User: A tryptophan, with phenylalanines close by, marks the site I want to bind on a DUF2004 domain-containing protein from Fusobacterium.

Target: MIEKLCERKAGYLGFWAGNFKDVEDFYKYIQSFYCIFEGEEDEYNPEYNFLEKDFNKELEKIFSVEREWKEKFEEMFEEYFNRFEYDFGVTFDEDFQVCGSSEEPTDELEVLFKDWEELIEPIKKFLGKDKFDKKYNCFFGIPSCKYSGVIPKISNEWGELEFLGNVEENTFSNDIAEEYNC

Starting minibinder: SFERLKKQVINIFFGFRNQVLRADEEASSEEDAERRRKELFEDFKEAIEELLAERGMDEDEFDELLDRHFR

Here is the predicted structure of the unmutated complex.
């Protein structure tokens, strides 16, 4: 039986926080980008073109027993890999995400969530306190998401991002959950 | 509707990929790893077929849908 890494579930926010050396790299990490297909690796985002090289090798191994299914997935994934999605094994809609950053790492929710103040109280309730246990300079949230936490943290040359948990909150509509989970 | 199906298929694929990676790490040999991958692929195929069946679609119809959007 295939264990899904993410369940789309109304009333939950899948929540990550991290520290990137340059916050622009964090935004590149979570952005959809074009360059995961052969012949385009240097055209749009060559620094983040790891998917063409590593993903093709991975697909050859994974589908070693069934080549025709490999071809289906190569075509389907043509548009979908930002680095975050690949690393954590989740998908999200670019129009239905929450993210933010601060100039310097902070444990203060009011600083990190300055553009998403409605998340402060749900995060306080989730943490059981008024501050993070450590300082972060970025966060990412997927509305209507319960992530399994099977991949709890990713570190790379740009920075690190960790899954802190699934936060109960009712800020986002149930329509997002229905769009993804049906 | 196609985008929603695509995201659901990719979500199943990510689950499958994770199980393959764990199987490769736990395998005692390359032969054992390949055997585990074959078993996981059958589970993956079943999961995709179940998703398609919920939408009233079979694999041939899915292939035609992919051809209209990508091929």
């Amino acid at each position: 039986m295939i264990e899904k890494l993410c369940e789309r579930k109304a009333g939950y926010l899948g929540f990550w926080a991290g520290n990137f050396k340059d916050v622009e790299d964090f935004y590149k990490y979570i952005q959809s980008f074009y360059c995961i297909f052969e012949g385009e690796e240097d055209e749009y985002n060559p620094e983040y073109n790891f998917l063409e090289k590593d993903f093709n090798k991975e697909l050859e191994k994974i589908f070693s027993v069934e080549r025709e299914w490999k071809e289906k997935f190569e075509e389907m994934f043509e548009e979908y890999f930002n680095r975050f999605e690949y690393d954590f094994g989740v998908t999200f809609d670019e129009d239905f995400q929450v993210c933010g950053s601060s100039e310097e790492p902070t444990d203060e929710l009011e600083v990190l969530f300055k553009d998403w103040e409605e998340l402060i109280e749900p995060i306080k309730k989730f943490l059981g306190k008024d501050k993070f246990d450590k300082k972060y300079n970025c966060f990412f949230g997927i509305p209507s998401c319960k992530y399994s936490g099977v991949i709890p943290k990713i570190s790379n040359e740009w920075g690190e991002l960790e899954f802190l948990g699934n936060v109960e909150e009712n800020t986002f509509s149930n329509d997002i959950a229905e769009e993804y989970n049906c | 509707s196609f985008e929603r199906l695509k995201k659901q298929v990719i979500n199943i694929f990510f689950g499958f990929r994770n199980q393959v990676l764990r199987a490769d790490e736990e395998a005692s040999s390359e032969e054992d790893a390949e055997r585990r991958r074959k078993e996981l692929f059958e589970d993956f195929k079943e999961a995709i077929e179940e998703l398609l069946a919920e939408r009233g679609m079979d694999e041939d119809e899915f292939d035609e849908l992919l051809d209209r959007h990508f091929r």

How should I judge changes to it?

Model: Compare each mutant with the template, meaning the best design so far. All structures and shifts in binding here are computed, not measured.

User: Is the binder's F16Y mutant worth synthesizing for tighter binding?

Model: Probably not; predicted binding is unchanged. Either ring, in helix 1, lies against target I2, I62 and F63. Tyrosine adds a hydrogen bond to the I62 backbone, without evident benefit.

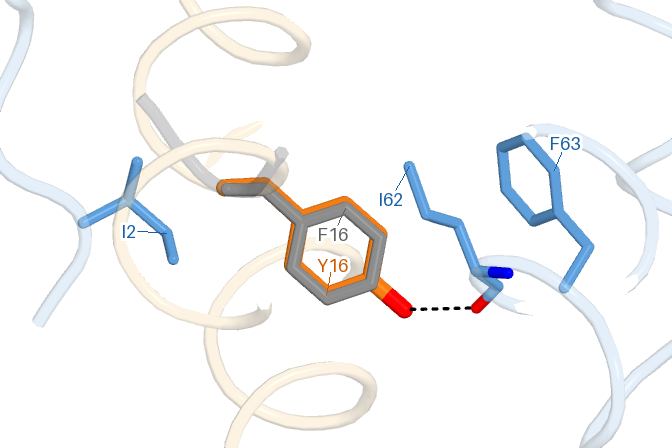
F16Y, with the old side chain gray, the new one orange, and target I2, I62 and F63 blue. Each close-up shows one of several predicted models, with close polar atoms joined by dashes; the text goes by what most predictions agree on, which may be fewer bonds.

User: Briefly, how does K45Q fare against the template?

Model: About equally, by prediction. The lysine in helix 2 rests on target W69, while glutamine only grazes it, so that contact seems dispensable.

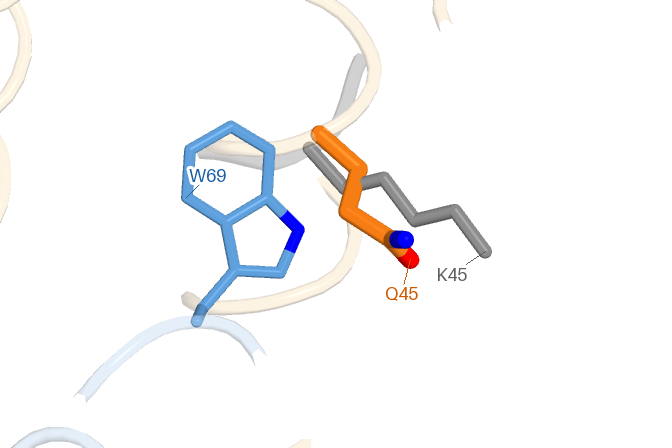
K45Q beside target W69.

User: Assume K45E is introduced. Is binding predicted to drop?

Model: No, it's predicted to stay level. Glutamate also hardly reaches target W69, and reversing the charge appears to matter little.

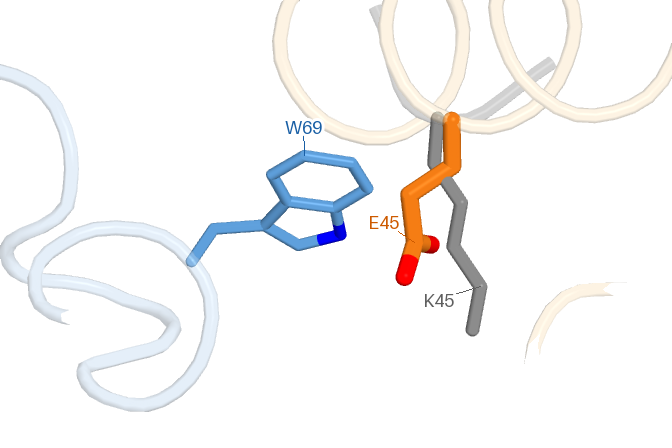
K45E beside target W69.

User: Is K6M with F16Y worth making?

Model: Likely yes; it's predicted to bind better and becomes the template. In helix 1, methionine lies against target M76 and Y80 as lysine does, and binder Y16 again bonds to the target's I62 backbone. Since F16Y alone is neutral, the gain may come from removing a charge beside hydrophobic residues.

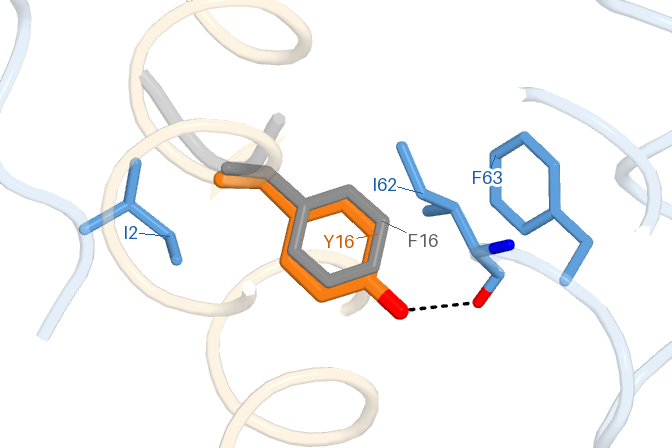
F16Y among target I2, I62 and F63.

User: How does K45Q fare on this template?

Model: About equally in the model. Neither side chain keeps a lasting contact with the target.

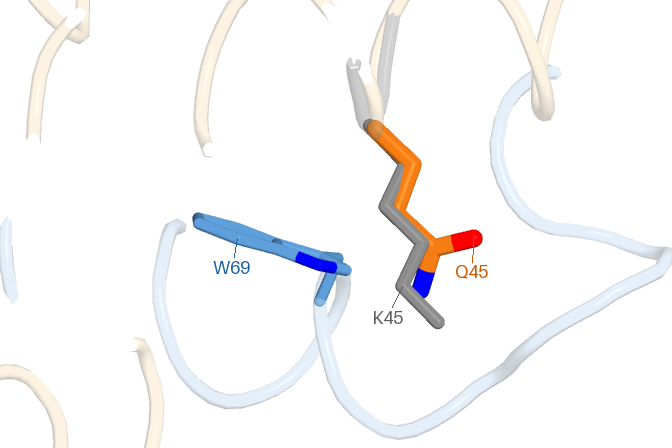
K45Q with target W69.

User: Would R17I lower binding?

Model: Yes, a drop is predicted, so arginine stays. From helix 1, it forms a salt bridge with target E58 and a hydrogen bond to the target's Y86 backbone. Isoleucine keeps only the contact with target I62, and losing those polar links probably explains the cost.

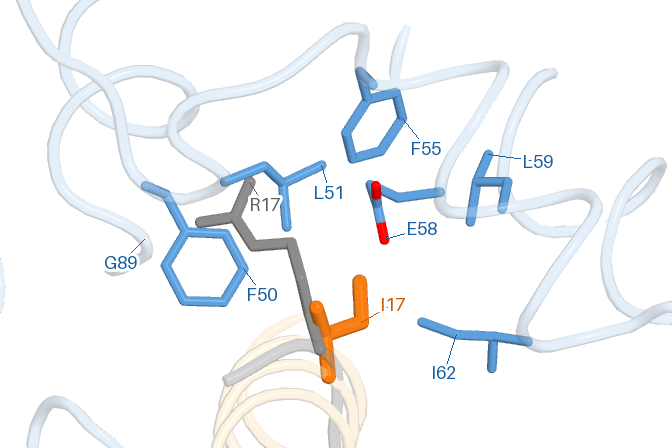
R17I with target F55, E58, L59 and I62.

User: Is N11M worth synthesizing?

Model: Probably not; computed binding holds steady. This helix 1 position trades a hydrogen bond to the target's C6 backbone for packing against target K4, C6, V90 and T91, perhaps an even exchange.

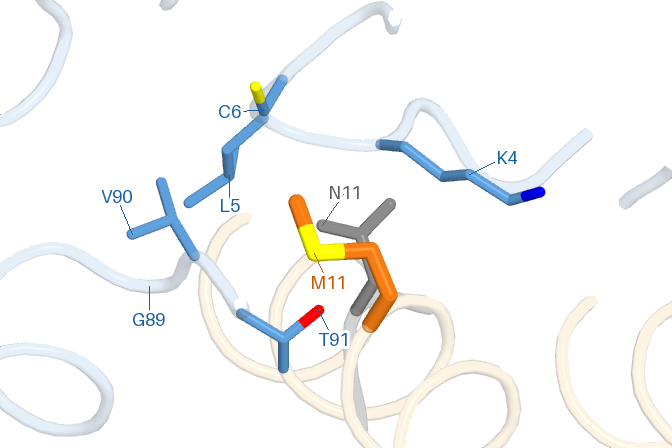
N11M with target K4, C6, V90 and T91.

User: How does F44Q compare with the template?

Model: It's predicted to do about as well. The helix 2 phenylalanine touches target I2, F63, W69 and F73, while glutamine retains I2 and F73. Despite its hydrophobic surroundings, the ring seems replaceable.

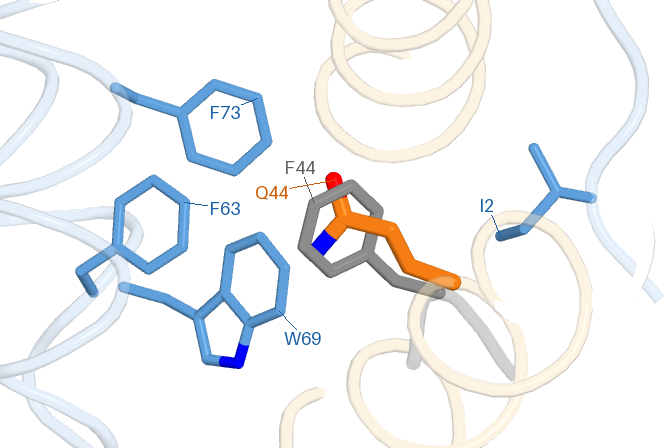
F44Q among target I2, F63, W69 and F73.

User: Suppose Y16F restores the original residue. Does binding fall?

Model: No, it's expected to stay level. The hydrogen bond to target I62 goes, but packing with target I2, I62 and F63 remains. This points to K6M as the source of the earlier gain. The template keeps Y16.

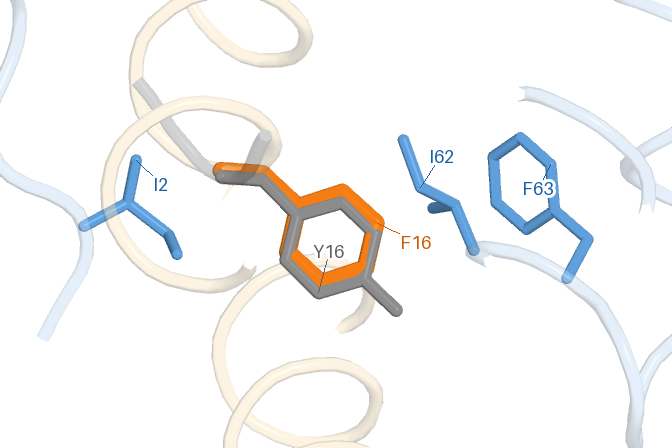
Y16F against target I2, I62 and F63.

User: Is F44L worth making for a tighter binder?

Model: Probably not; modelled binding is similar. Leucine holds on to target F63 and F73 but loses I2 and W69, again suggesting a tolerant position.

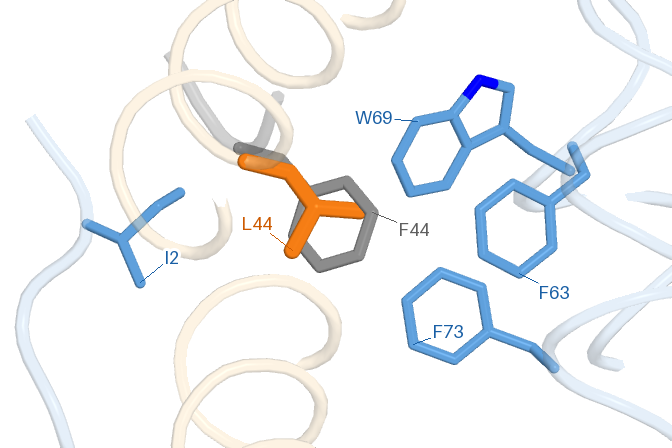
F44L among target I2, F63, W69 and F73.

User: How does D24F fare?

Model: Better, by prediction, and it becomes the template. The helix 1 aspartate only brushes target K61, whereas phenylalanine rests against it, plausibly using the hydrocarbon stretch of the lysine. Nearby, binder V20 gains contact with target I62.

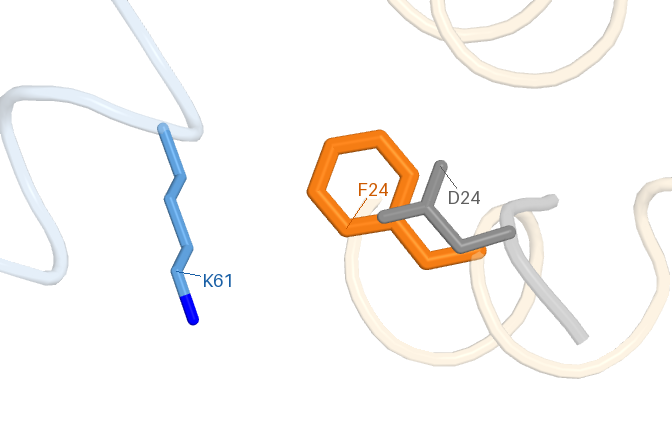
D24F beside target K61.

User: Assume N18H and D43E go in together. Is a drop predicted?

Model: No, predicted binding stays level. Histidine in helix 1 keeps contact with target L5 and adds V150. In helix 2, glutamate behaves like aspartate, bonding to the target's M1 backbone and touching M1 and I2. Binder Q19 loses its hold on those same residues.

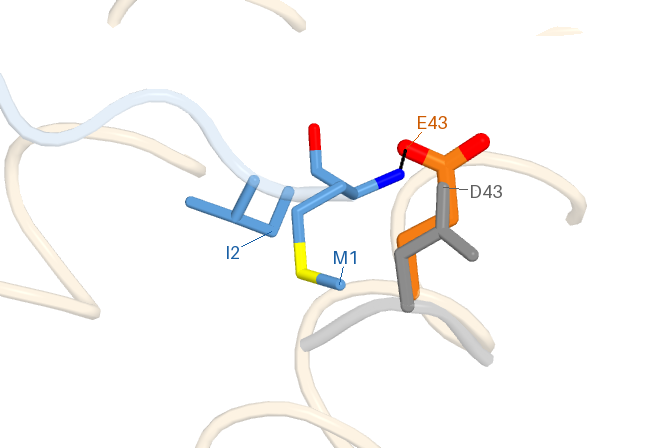
D43E beside target M1 and I2.

User: Does I10M merit synthesis?

Model: Probably not; predicted binding looks the same. The helix 1 isoleucine meets target Y80, F81 and T91, while methionine meets target F73 and F81. One hydrophobic arrangement apparently substitutes for another.

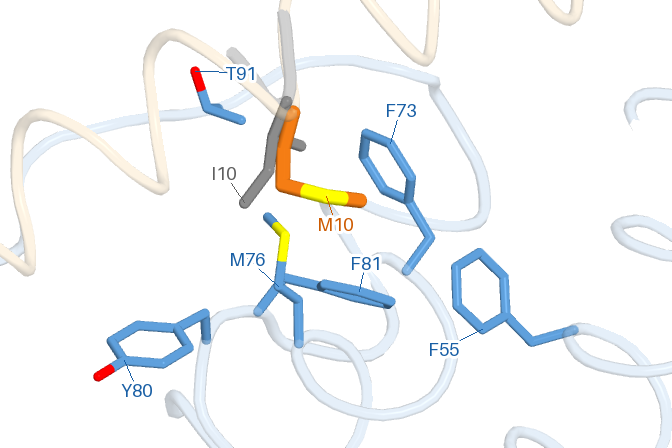
I10M with target F73, Y80, F81 and T91.

User: How does E3R with N18F compare?

Model: About equally in the predictions. Binder E3, early in helix 1, scarcely reaches target Y80. Arginine lies against it, bonds to the target's E79 backbone and forms a salt bridge with target E94. Binder F18 keeps target L5 and adds V150. These extra contacts bring no evident gain.

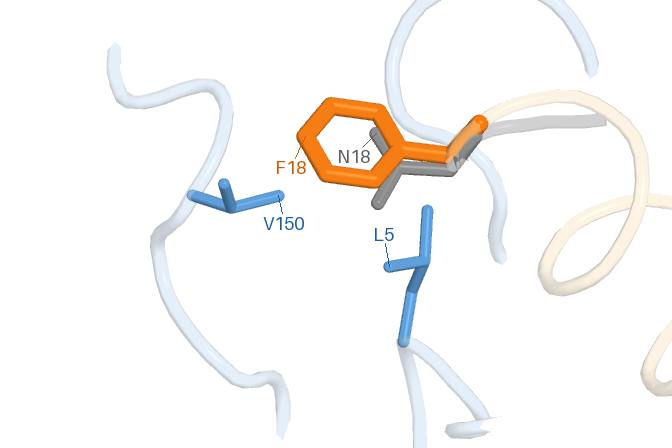
N18F beside target L5 and V150.

User: If F41W and H69Y are introduced, does binding drop?

Model: Yes, it's predicted to drop, so neither is kept. Tryptophan in helix 2 retains target F63, E66 and W69 and adds a hydrogen bond to E66. Tyrosine in helix 3 touches and bonds to target Y80, like histidine. However, binder E34 and R37 lose hydrogen bonds to target S64, and binder F44 leaves target F63. Added bulk may disturb the fit, but neither change can be blamed alone.

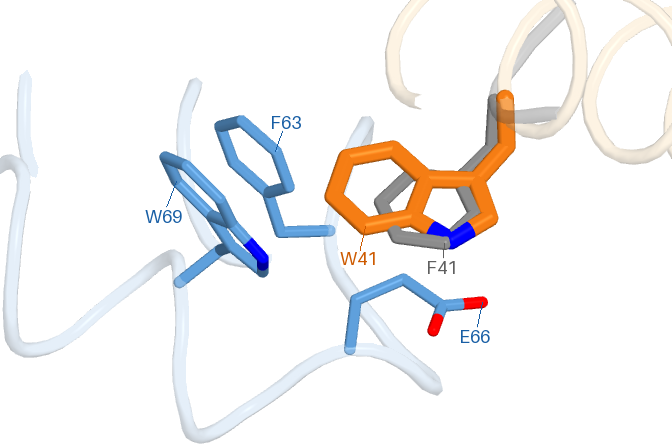
F41W with target F63, E66 and W69.

User: Is M6Q worth synthesizing?

Model: Probably not; computed binding is about the same. Glutamine preserves the packing with target M76 and Y80 and bonds to the M76 backbone. That suggests K6M helps by removing lysine more than by supplying methionine.

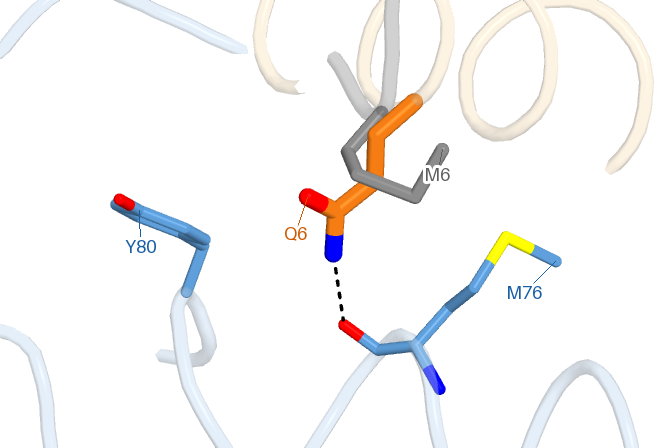
M6Q beside target M76 and Y80.

User: How does Y16V with R17H fare?

Model: Far worse, by prediction, and the template stands. Valine keeps target I2 and I62 but loses F63 and the backbone bond to I62. Histidine hydrogen bonds to target E58 in place of the salt bridge and loses target Y86. Losing arginine probably contributes, given R17I, though each change's share is unknown.

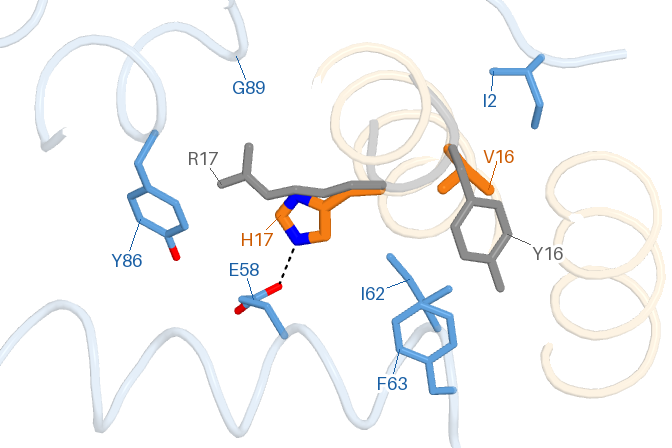
Y16V and R17H with target I2, E58, I62, F63 and Y86.

User: Assume K45Q is added to the current template. Is binding predicted to drop?

Model: No, it's predicted to rise, making this the template. Lysine has no stable target contact, glutamine skims target W69, and binder F62 gains packing with target W69 and K72. These contacts don't clearly explain why a change that is neutral on earlier templates helps here.

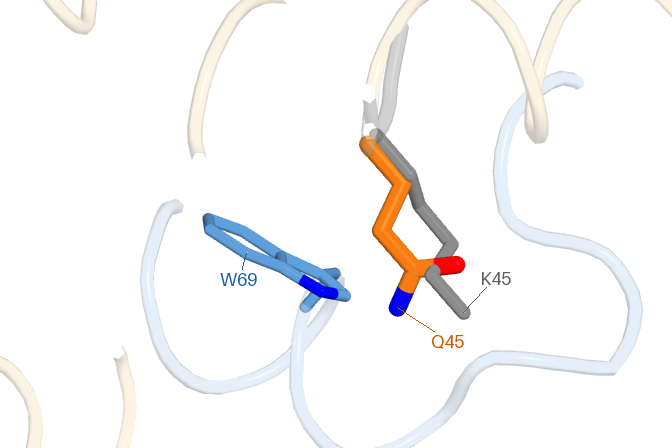
K45Q near target W69.

User: Which design is best overall?

Model: The one carrying K6M, F16Y, D24F and K45Q. It's predicted to bind far better than the start, with a confidently modelled interface.

Sequence: SFERLMKQVINIFFGYRNQVLRAFEEASSEEDAERRRKELFEDFQEAIEELLAERGMDEDEFDELLDRHFR

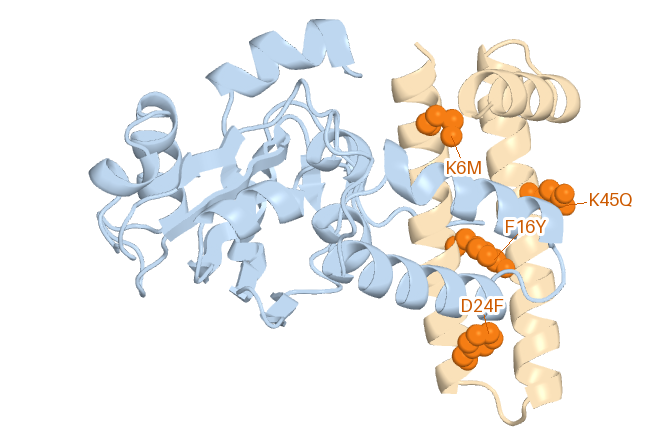
The final complex, with the target pale blue, the binder pale orange, and side chains that differ from the start as orange spheres.

User: What does this target want from a binder?

Model: The predictions favor a hydrophobic face secured by polar links. Binder I10, F13 and F14 cover an aromatic surface around target F81, while binder F41 and F44 meet target F63 and W69. The case for binder F13 and F14 rests on contacts alone, since neither is varied. The clearest preference is arginine at binder position 17, reaching target E58 and the Y86 backbone.

Elsewhere on the binder, they favor uncharged methionine or glutamine at 6, phenylalanine at 24 and, in the final background, glutamine at 45. The reason at 24 is uncertain, because its contact with target K61 doesn't persist in the final model. Either phenylalanine or tyrosine serves at 16, and positions 10, 11, 18 and 44 accept the changes tried without gain. The predictions argue against replacing binder R17, especially while shrinking residue 16, and against enlarging binder residues 41 and 69 together.